User: A tryptophan in a loop marks this site on the Imm45 family immunity protein from Herbaspirillum. How does the starting antibody Fv meet it?

Target: MDSDSHEKSLMSWQKLLTADLEEIAAGSVFRVKAQWPYEEFVDLMLVYLPGENTLHALIVCTGMKAGRVLVKLPLASDCGGRAISKDWIVENWNEWIYPDSLIADVLVTRRYEVSF

Starting design: VH: QITLKESGPTLVKPTQTLTLTCTFSGFSISEDDLVISWIRQPPGKALEWLASIYDNDAKANNPSLKSRLTVTKDTSKNQVVLTMTNMDPVDTATYYCARADPVTLFTYAIKVWGQGTLVTVSS VL: DIQMTQSPSSLSTSVGDRVTITCRASQGVSISLAWYQQKPGKAPKLLIYAASKLQSGVASRFSGSGSGTDFTFTISSLQPEDVATYFCQQYYEPPYTFGQGTKLEIK

Predicted complex (target, then binder):
């Protein structure tokens, strides 16, 4: 059974809404449903990207639209330590991130895991 | 300045195939995140969406017209071509091409319309 | 297919009046709803996208609201140049259907 390398390459995803987290650190990845004719899902990474009136941004990581900055988050999202408040992003998901997504369908993981 | 211009025959006989070309100025269909759509409007009637071609070359056609529609890109000429087979007098309409820009990551709204071309189908 | 039903089909009112046009989708379309203005002999012009966002260069007397299935378009104070036919369109999923239109006239 070669489950060790395969299972370790599978990412552990939680529902954002019910995840037992207070903060979401930079490097964390959100998985959201896409729409036809694009991929079934797309991943968004939280990054530390300081700028005027912002400290964090979401970058599109997968799919045809990968490499784009989706949104620069306001200072109110920040909770220090290069992290954002989970309560903030849950409450503000539709206004700031993506109005077509259901927050209940959003998955989150702490980072991509790489297998060797 | 972004413009779209429809070109092709203005008179077509029943059963013939219509070919319309949309030519773009002020942007490139090969380099931009956009969707090109074809819409028609019979005289005095509502707008009817016909087809769209996406940035990944995926295509959607109005199912009421089934396989009569083909949309293709010609990126070297900065053009999109609509072909509609088996024309009938009920297909008489003004035909528009339109550019839709991203609103969300996955949805596109038409921001710019061509001027339209009236196509009459009669003997 | 998602059917878009506009109401009313025609409307005649006075300069300065508030105009309200509704659009109902047969299925939820989130906020993927646009409003267009079309004057005789002209191509449509985008006024509102994302149900409520005003397109650049469009007068502030135009507004939109709603989500899901029920949408409203408003002209806060009708001007003579607003005589036109108005269409809604859902752009949530193909076929990207239009409403049948609302013809607006001045009394």
């Amino acid at each position: 059974m070669d489950s060790d390398s395969h299972e370790k390459s599978l990412m552990s995803w939680q529902k954002l809404l019910t995840a037992d987290l207070e903060e979401i650190a930079a490097g964390s990845v959100f998985r959201v449903k896409a729409q036809w004719p694009y991929e079934e899902f797309v991943d968004l990474m939280l990054v530390y990207l300081p700028g005027e009136n912002t400290l964090h941004a979401l970058i599109v990581c997968t799919g045809m639209k990968a490499g784009r900055v989706l949104v620069k988050l306001p200072l109110a999202s920040d909770c220090g330590g290069r992290a954002i408040s989970k309560d903030w992003i849950v409450e503000n998901w539709n206004e700031w991130i993506y109005p077509d997504s259901l927050i209940a369908d959003v998955l989150v993981t702490r980072r991509y895991e790489v297998s060797f | 300045q972004i413009t779209l211009k429809e070109s092709g025959p203005t008179l077509v006989k029943p059963t013939q195939t219509l070919t319309l070309t949309c030519t773009f100025s002020g942007f490139s269909i090969s380099e931009d995140d956009l969707v090109i759509s074809w819409i028609r409007q019979p005289p005095g009637k509502a707008l009817e969406w016909l087809a769209s071609i996406y940035d990944n070359d995926a295509k959607a056609n109005n199912p009421s017209l089934k396989s009569r529609l083909t949309v293709t890109k010609d990126t070297s000429k900065n053009q999109v071509v609509l072909t509609m087979t088996n024309m009938d007098p009920v297909d008489t309409a003004t035909y528009y091409c339109a550019r839709a820009d991203p609103v969300t990551l996955f949805t596109y709204a038409i921001k710019v319309w061509g001027q339209g071309t009236l196509v009459t189908v009669s003997s | 297919d998602i059917q878009m039903t506009q109401s009313p089909s025609s409307l005649s009112t006075s300069v300065g009046d508030r105009v309200t046009i509704t659009c109902r989708a047969s299925q939820g379309v989130s906020i993927s709803l646009a409003w267009y203005q079309q004057k005789p002999g002209k191509a449509p012009k985008l006024l509102i996208y994302a149900a409520s966002k005003l397109q650049s260069g469009v007068a502030s007397r135009f507004s939109g609201s709603g989500s899901g299935t029920d949408f409203t378009f408003t002209i806060s104070s009708l001007q003579p140049e607003d005589v036109a036919t108005y269409f809604c369109q859902q752009y949530y999923e193909p076929p990207y259907t239009f409403g049948q239109g609302t013809k607006l006239e001045i009394k």

Advisor: That tryptophan, W36, lies against heavy-chain Y54 and A60 and light-chain P94. The heavy chain also reaches the target's Y38, K65 and R68, while the light chain meets the target's P99 and D100. Every structure and binding verdict here is computed, not measured. Numbering is sequential along each chain, and residues given without a chain are the target's.

User: What does light-chain S32→K do in CDR-L1?

Advisor: Predicted affinity rises, and this design becomes the incumbent. Serine only grazes D100, whereas lysine lies against it and hydrogen-bonds to its backbone. The longer reach seems to outweigh the loss of light-chain S30's hydrogen bond to D100.

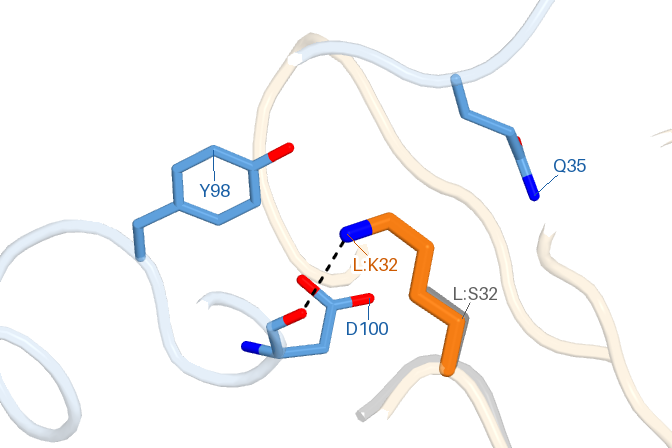
Light-chain S32→K, with the old side chain gray, the new one orange, and target Q35, Y98 and D100 blue. Dashes in these pictures mark polar contacts in a single prediction; the description keeps to bonds found in a majority of the models.

User: What about heavy-chain D55→P, in CDR-H2?

Advisor: This is expected to be a weaker binder. In the incumbent, the aspartate hydrogen-bonds to Y38 and forms a salt bridge with K65. Proline's side chain can do neither and only brushes Y38 and M64, which probably explains the decline.

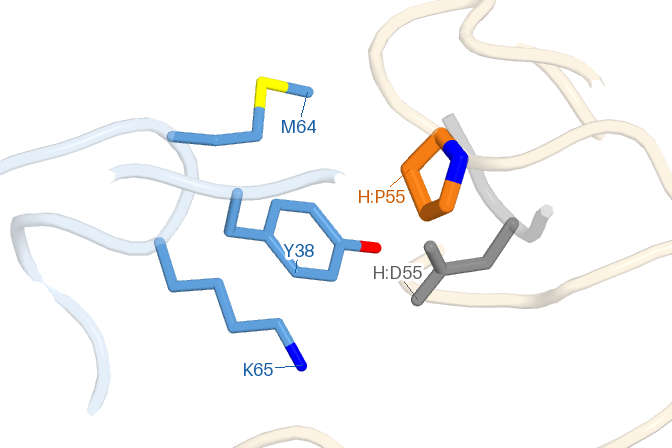
Heavy-chain D55→P beside target Y38, M64 and K65.

User: And heavy-chain D55→V + light-chain I31→H?

Advisor: Predicted affinity falls sharply. The incumbent's isoleucine, in CDR-L1, rests on D100, S101 and L102, and its aspartate holds Y38 and K65. The variant cannot be placed reliably, so contacts cannot explain the drop or separate the edits.

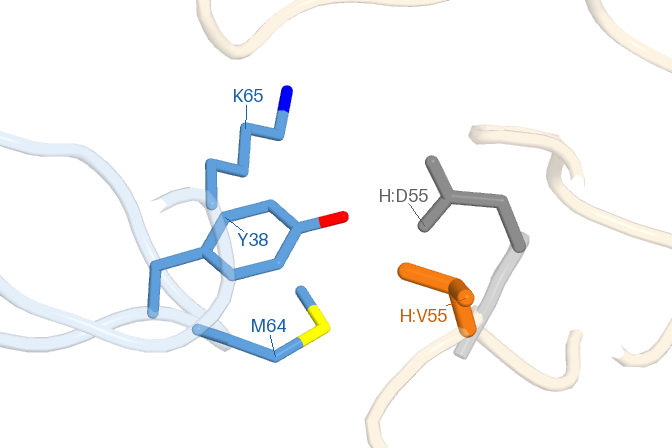
Heavy-chain D55→V with target Y38, M64 and K65.

User: How does heavy-chain T104→Y + T107→P fare in CDR-H3?

Advisor: It is expected to bind more weakly. The tyrosine touches L70 and Y98 but gives up threonine's hydrogen bond to the I97 backbone. The proline merely skims Y38, replacing a threonine that touches Q35 and Y98 and hydrogen-bonds to D100. Either loss could matter.

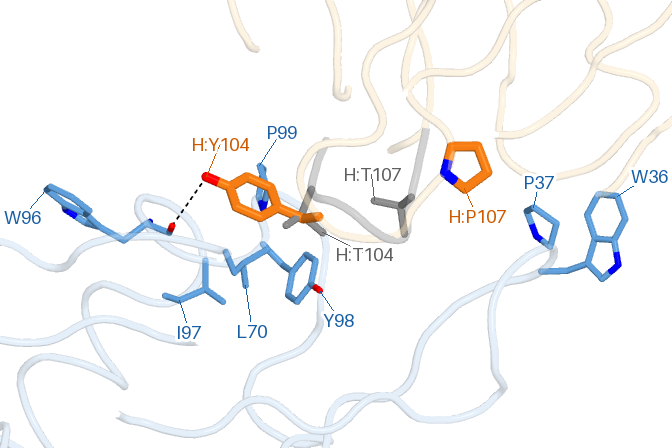
Heavy-chain T104→Y + T107→P among target residues including L70, I97 and Y98.

User: What comes of heavy-chain T107→Y + light-chain P94→F?

Advisor: A much weaker binder is expected. Phenylalanine in CDR-L3 meets W36, as proline does, but tyrosine hardly reaches D100 and loses the threonine's hydrogen bond. Heavy-chain Y54 also leaves W36, and heavy-chain D55 loses its salt bridge. The added bulk of either ring may shift the fit.

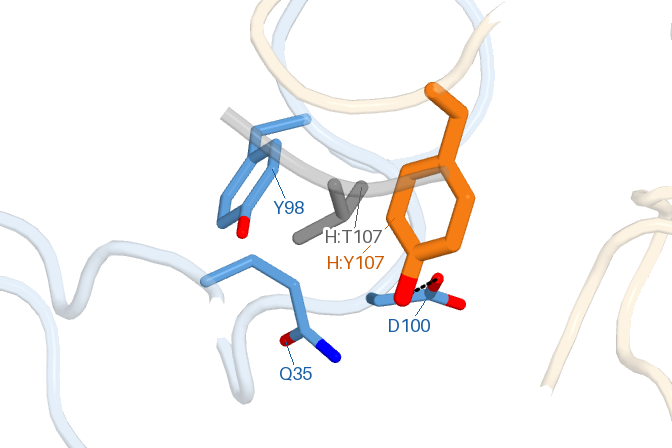
Heavy-chain T107→Y near target Q35, Y98 and D100.

User: Suppose the step is heavy-chain F106→Q.

Advisor: Predicted affinity falls. This CDR-H3 phenylalanine nestles against A34, V42, L44 and K65, with its backbone hydrogen-bonded to that of Q35. Glutamine instead touches Y38 and hydrogen-bonds to E39, apparently a poor trade for covering a largely hydrophobic patch.

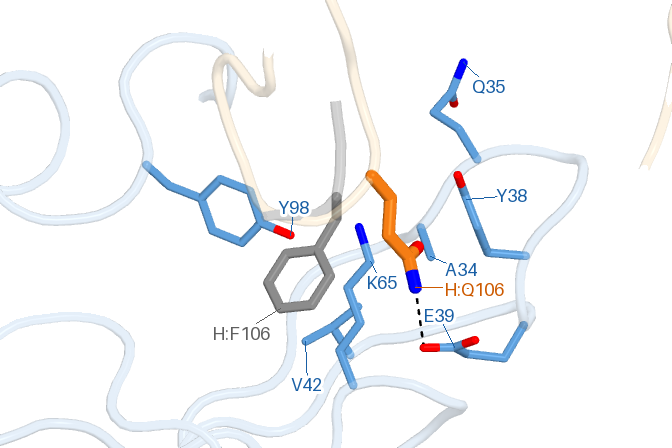
Heavy-chain F106→Q with target residues including A34, Y38, E39 and V42.

User: And next door, heavy-chain L105→M?

Advisor: Predicted affinity is essentially unchanged, so the incumbent keeps leucine. Both residues make a backbone hydrogen bond to K65 and lean on R68 and L70. Methionine adds packing against V60 and K65, while heavy-chain Y54 loses W36. Either hydrophobic side chain seems to serve.

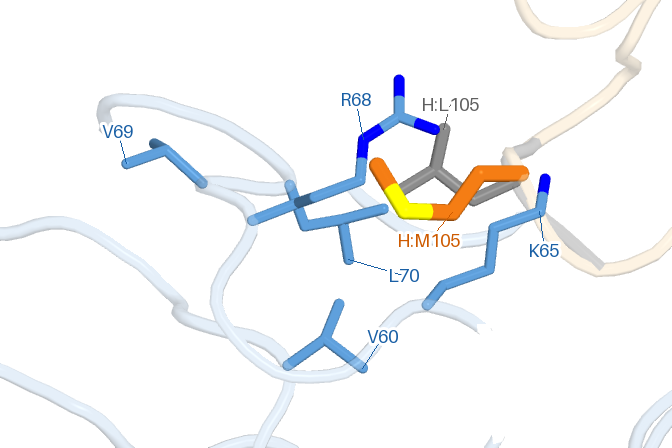
Heavy-chain L105→M beside target V60, K65, R68 and L70.

User: What happens with heavy-chain T104→I?

Advisor: The result is expected to be a weaker binder. Isoleucine touches I97, Y98 and P99, but has no hydroxyl to offer the I97 backbone. The earlier tyrosine also loses that hydrogen bond, suggesting that a short polar group is worth more here than extra packing.

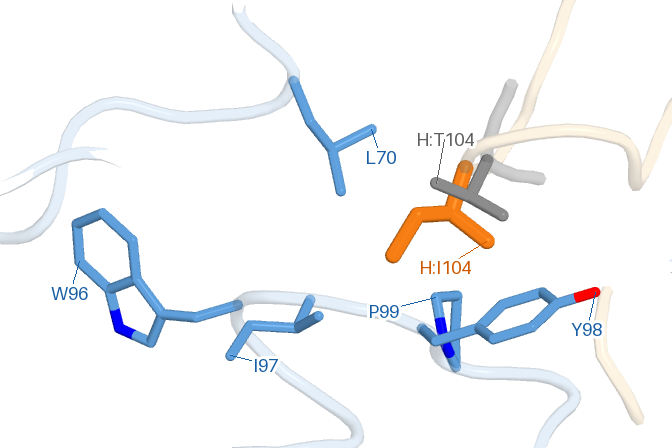
Heavy-chain T104→I next to target I97, Y98 and P99.

User: How about heavy-chain D32→E + Y108→F, in CDR-H1 and CDR-H3?

Advisor: This is expected to be a stronger binder, and both edits join the incumbent. Neither acidic residue has a lasting target contact. Phenylalanine lies against Q35 and Y38, without tyrosine's hydrogen bonds to Q35 and K65. Meanwhile, light-chain K53 gains a salt bridge with E95, light-chain A50 reaches P99, and light-chain K32 meets Q35. The gain may come from this resettling, though neither edit can be credited alone.

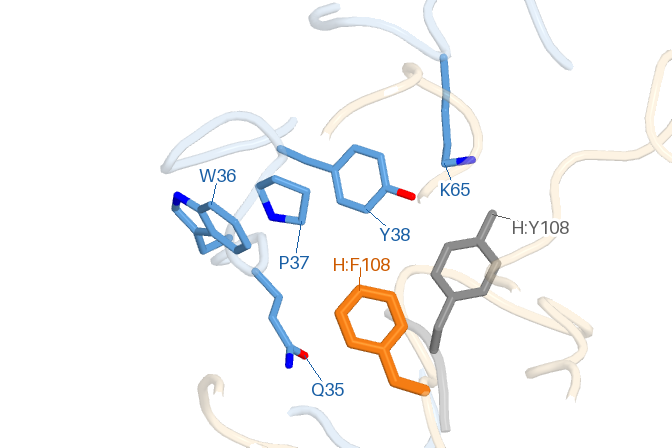
Heavy-chain Y108→F with target Q35, Y38 and K65.

User: What does light-chain I31→L do?

Advisor: Predicted affinity rises, so leucine is carried forward. It touches D100 and L102 just as isoleucine does. Light-chain S30 gains contact with L102, while light-chain Y92 loses a backbone hydrogen bond to Q35. Leucine's branching may fit this loop better, but the contacts offer no clear explanation.

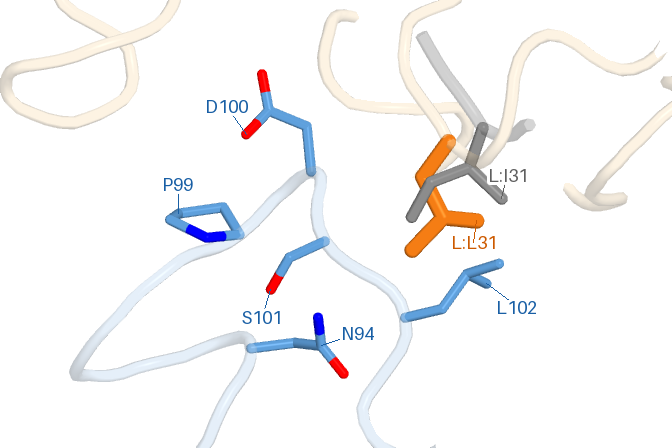
Light-chain I31→L along target D100, S101 and L102.

User: And heavy-chain F108→R + light-chain Y91→N?

Advisor: There is a large fall in predicted affinity. Arginine gives up phenylalanine's contact with Y38 and only grazes P99. Asparagine, in CDR-L3, keeps the backbone hydrogen bond to Q35 but lacks tyrosine's bond to D100, plausibly because it is shorter. Either aromatic residue, or both, may be important.

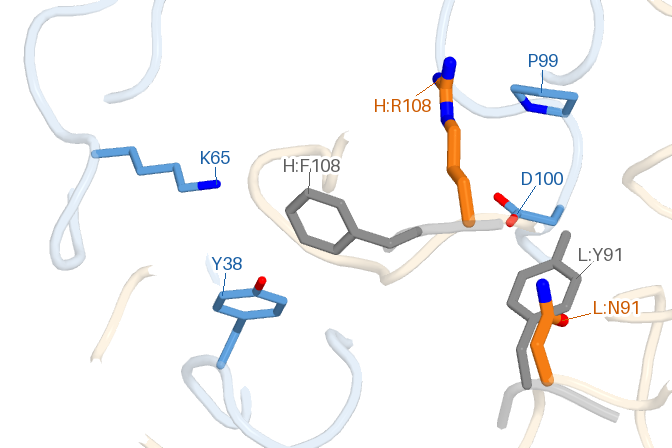
Heavy-chain F108→R + light-chain Y91→N with target Y38, K65, P99 and D100.

User: What follows from heavy-chain A60→L, in CDR-H2?

Advisor: A weaker binder is expected. Leucine touches W36 as alanine does, but light-chain P94 loses its own contact with that ring. The larger side chain may disturb how the two chains share the tryptophan.

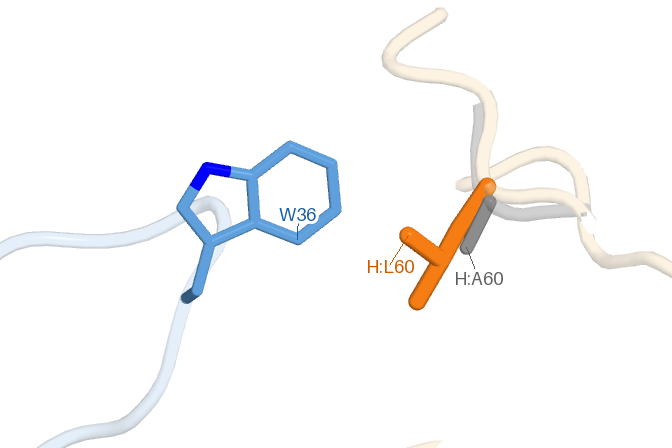
Heavy-chain A60→L beside target W36.

User: How does light-chain L31→T compare with the incumbent?

Advisor: Predicted affinity falls steeply. Threonine hydrogen-bonds to the D100 backbone but gives up leucine's packing against D100 and L102. Farther off, heavy-chain L105 loses R68, and heavy-chain F106 loses V60 and K65. A larger nonpolar side chain here may help seat the whole interface.

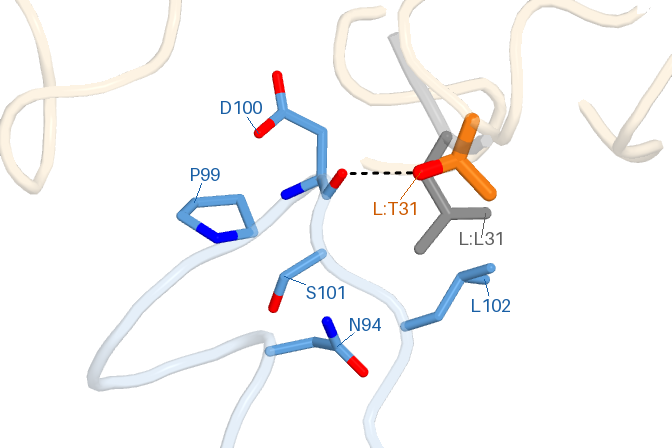
Light-chain L31→T near target D100, S101 and L102.

User: What if the step is heavy-chain D55→L?

Advisor: That design is expected to be a weaker binder. Leucine rests on Y38 and M64 and makes a backbone hydrogen bond to Y38, but cannot pair with the charge of K65. As with proline, the missing salt bridge is a likely cost.

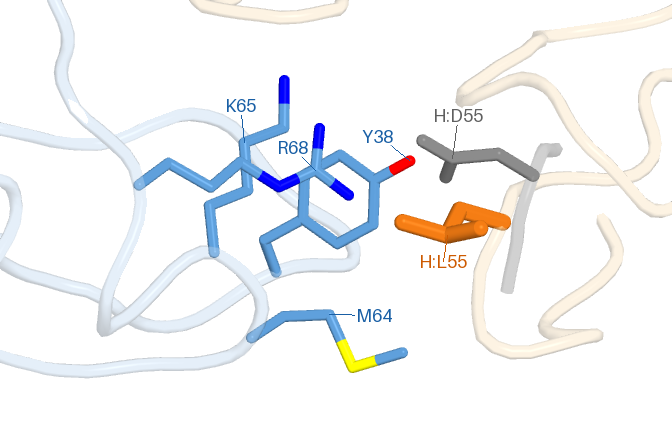
Heavy-chain D55→L among target Y38, M64, K65 and R68.

User: And heavy-chain D55→N + N56→T?

Advisor: Predicted affinity falls a long way. Neither new residue keeps a stable hold on the target, so the aspartate's links to Y38 and K65 vanish along with the original asparagine's contact with M64. This fits a need for negative charge at heavy-chain position 55, although the threonine may share the blame.

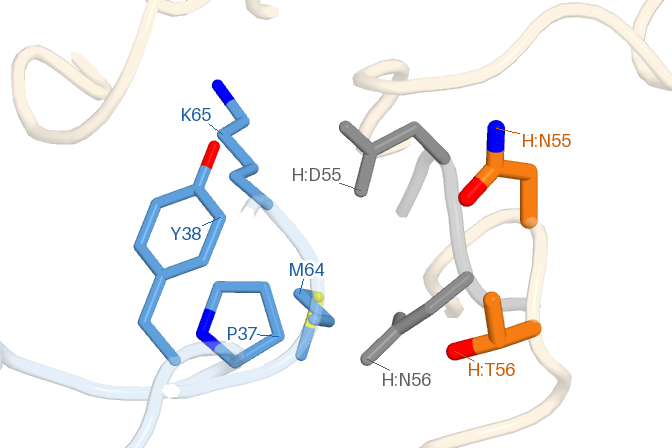
Heavy-chain D55→N + N56→T with target P37, Y38, M64 and K65.

User: Which design comes out best overall?

Advisor: The one carrying light-chain I31→L + S32→K and heavy-chain D32→E + Y108→F. It is expected to be a far stronger binder than the start, with moderate confidence in its modelled interface.

Final design: VH: QITLKESGPTLVKPTQTLTLTCTFSGFSISEEDLVISWIRQPPGKALEWLASIYDNDAKANNPSLKSRLTVTKDTSKNQVVLTMTNMDPVDTATYYCARADPVTLFTFAIKVWGQGTLVTVSS VL: DIQMTQSPSSLSTSVGDRVTITCRASQGVSLKLAWYQQKPGKAPKLLIYAASKLQSGVASRFSGSGSGTDFTFTISSLQPEDVATYFCQQYYEPPYTFGQGTKLEIK

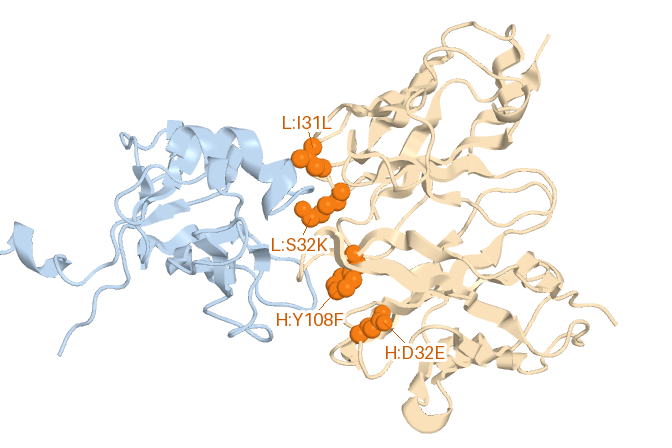
The whole final complex, with the target pale blue, the binder pale orange, and side chains that differ from the start as orange spheres.

User: So what does this target want from a binder?

Advisor: The predictions favor a hydrophobic centre in CDR-H3: heavy-chain F106 against A34 and V42, leucine or methionine at heavy-chain 105 against L70, and probably an aromatic ring at heavy-chain 108 against Y38.

Around that centre they favor well-placed polar groups. Heavy-chain D55 pairs with K65 and Y38, threonine suits heavy-chain 104, and light-chain K32 reaches the D100 backbone. Heavy-chain T107 and light-chain Y91 also hydrogen-bond to D100, though their value is inferred only from paired edits. Beside L102, leucine is the preferred residue among those tried at light-chain 31.

They argue against removing the charge at heavy-chain 55, putting polar residues at heavy-chain 106 or light-chain 31, and adding bulk around W36, where compact heavy-chain A60 and light-chain P94 share the ring.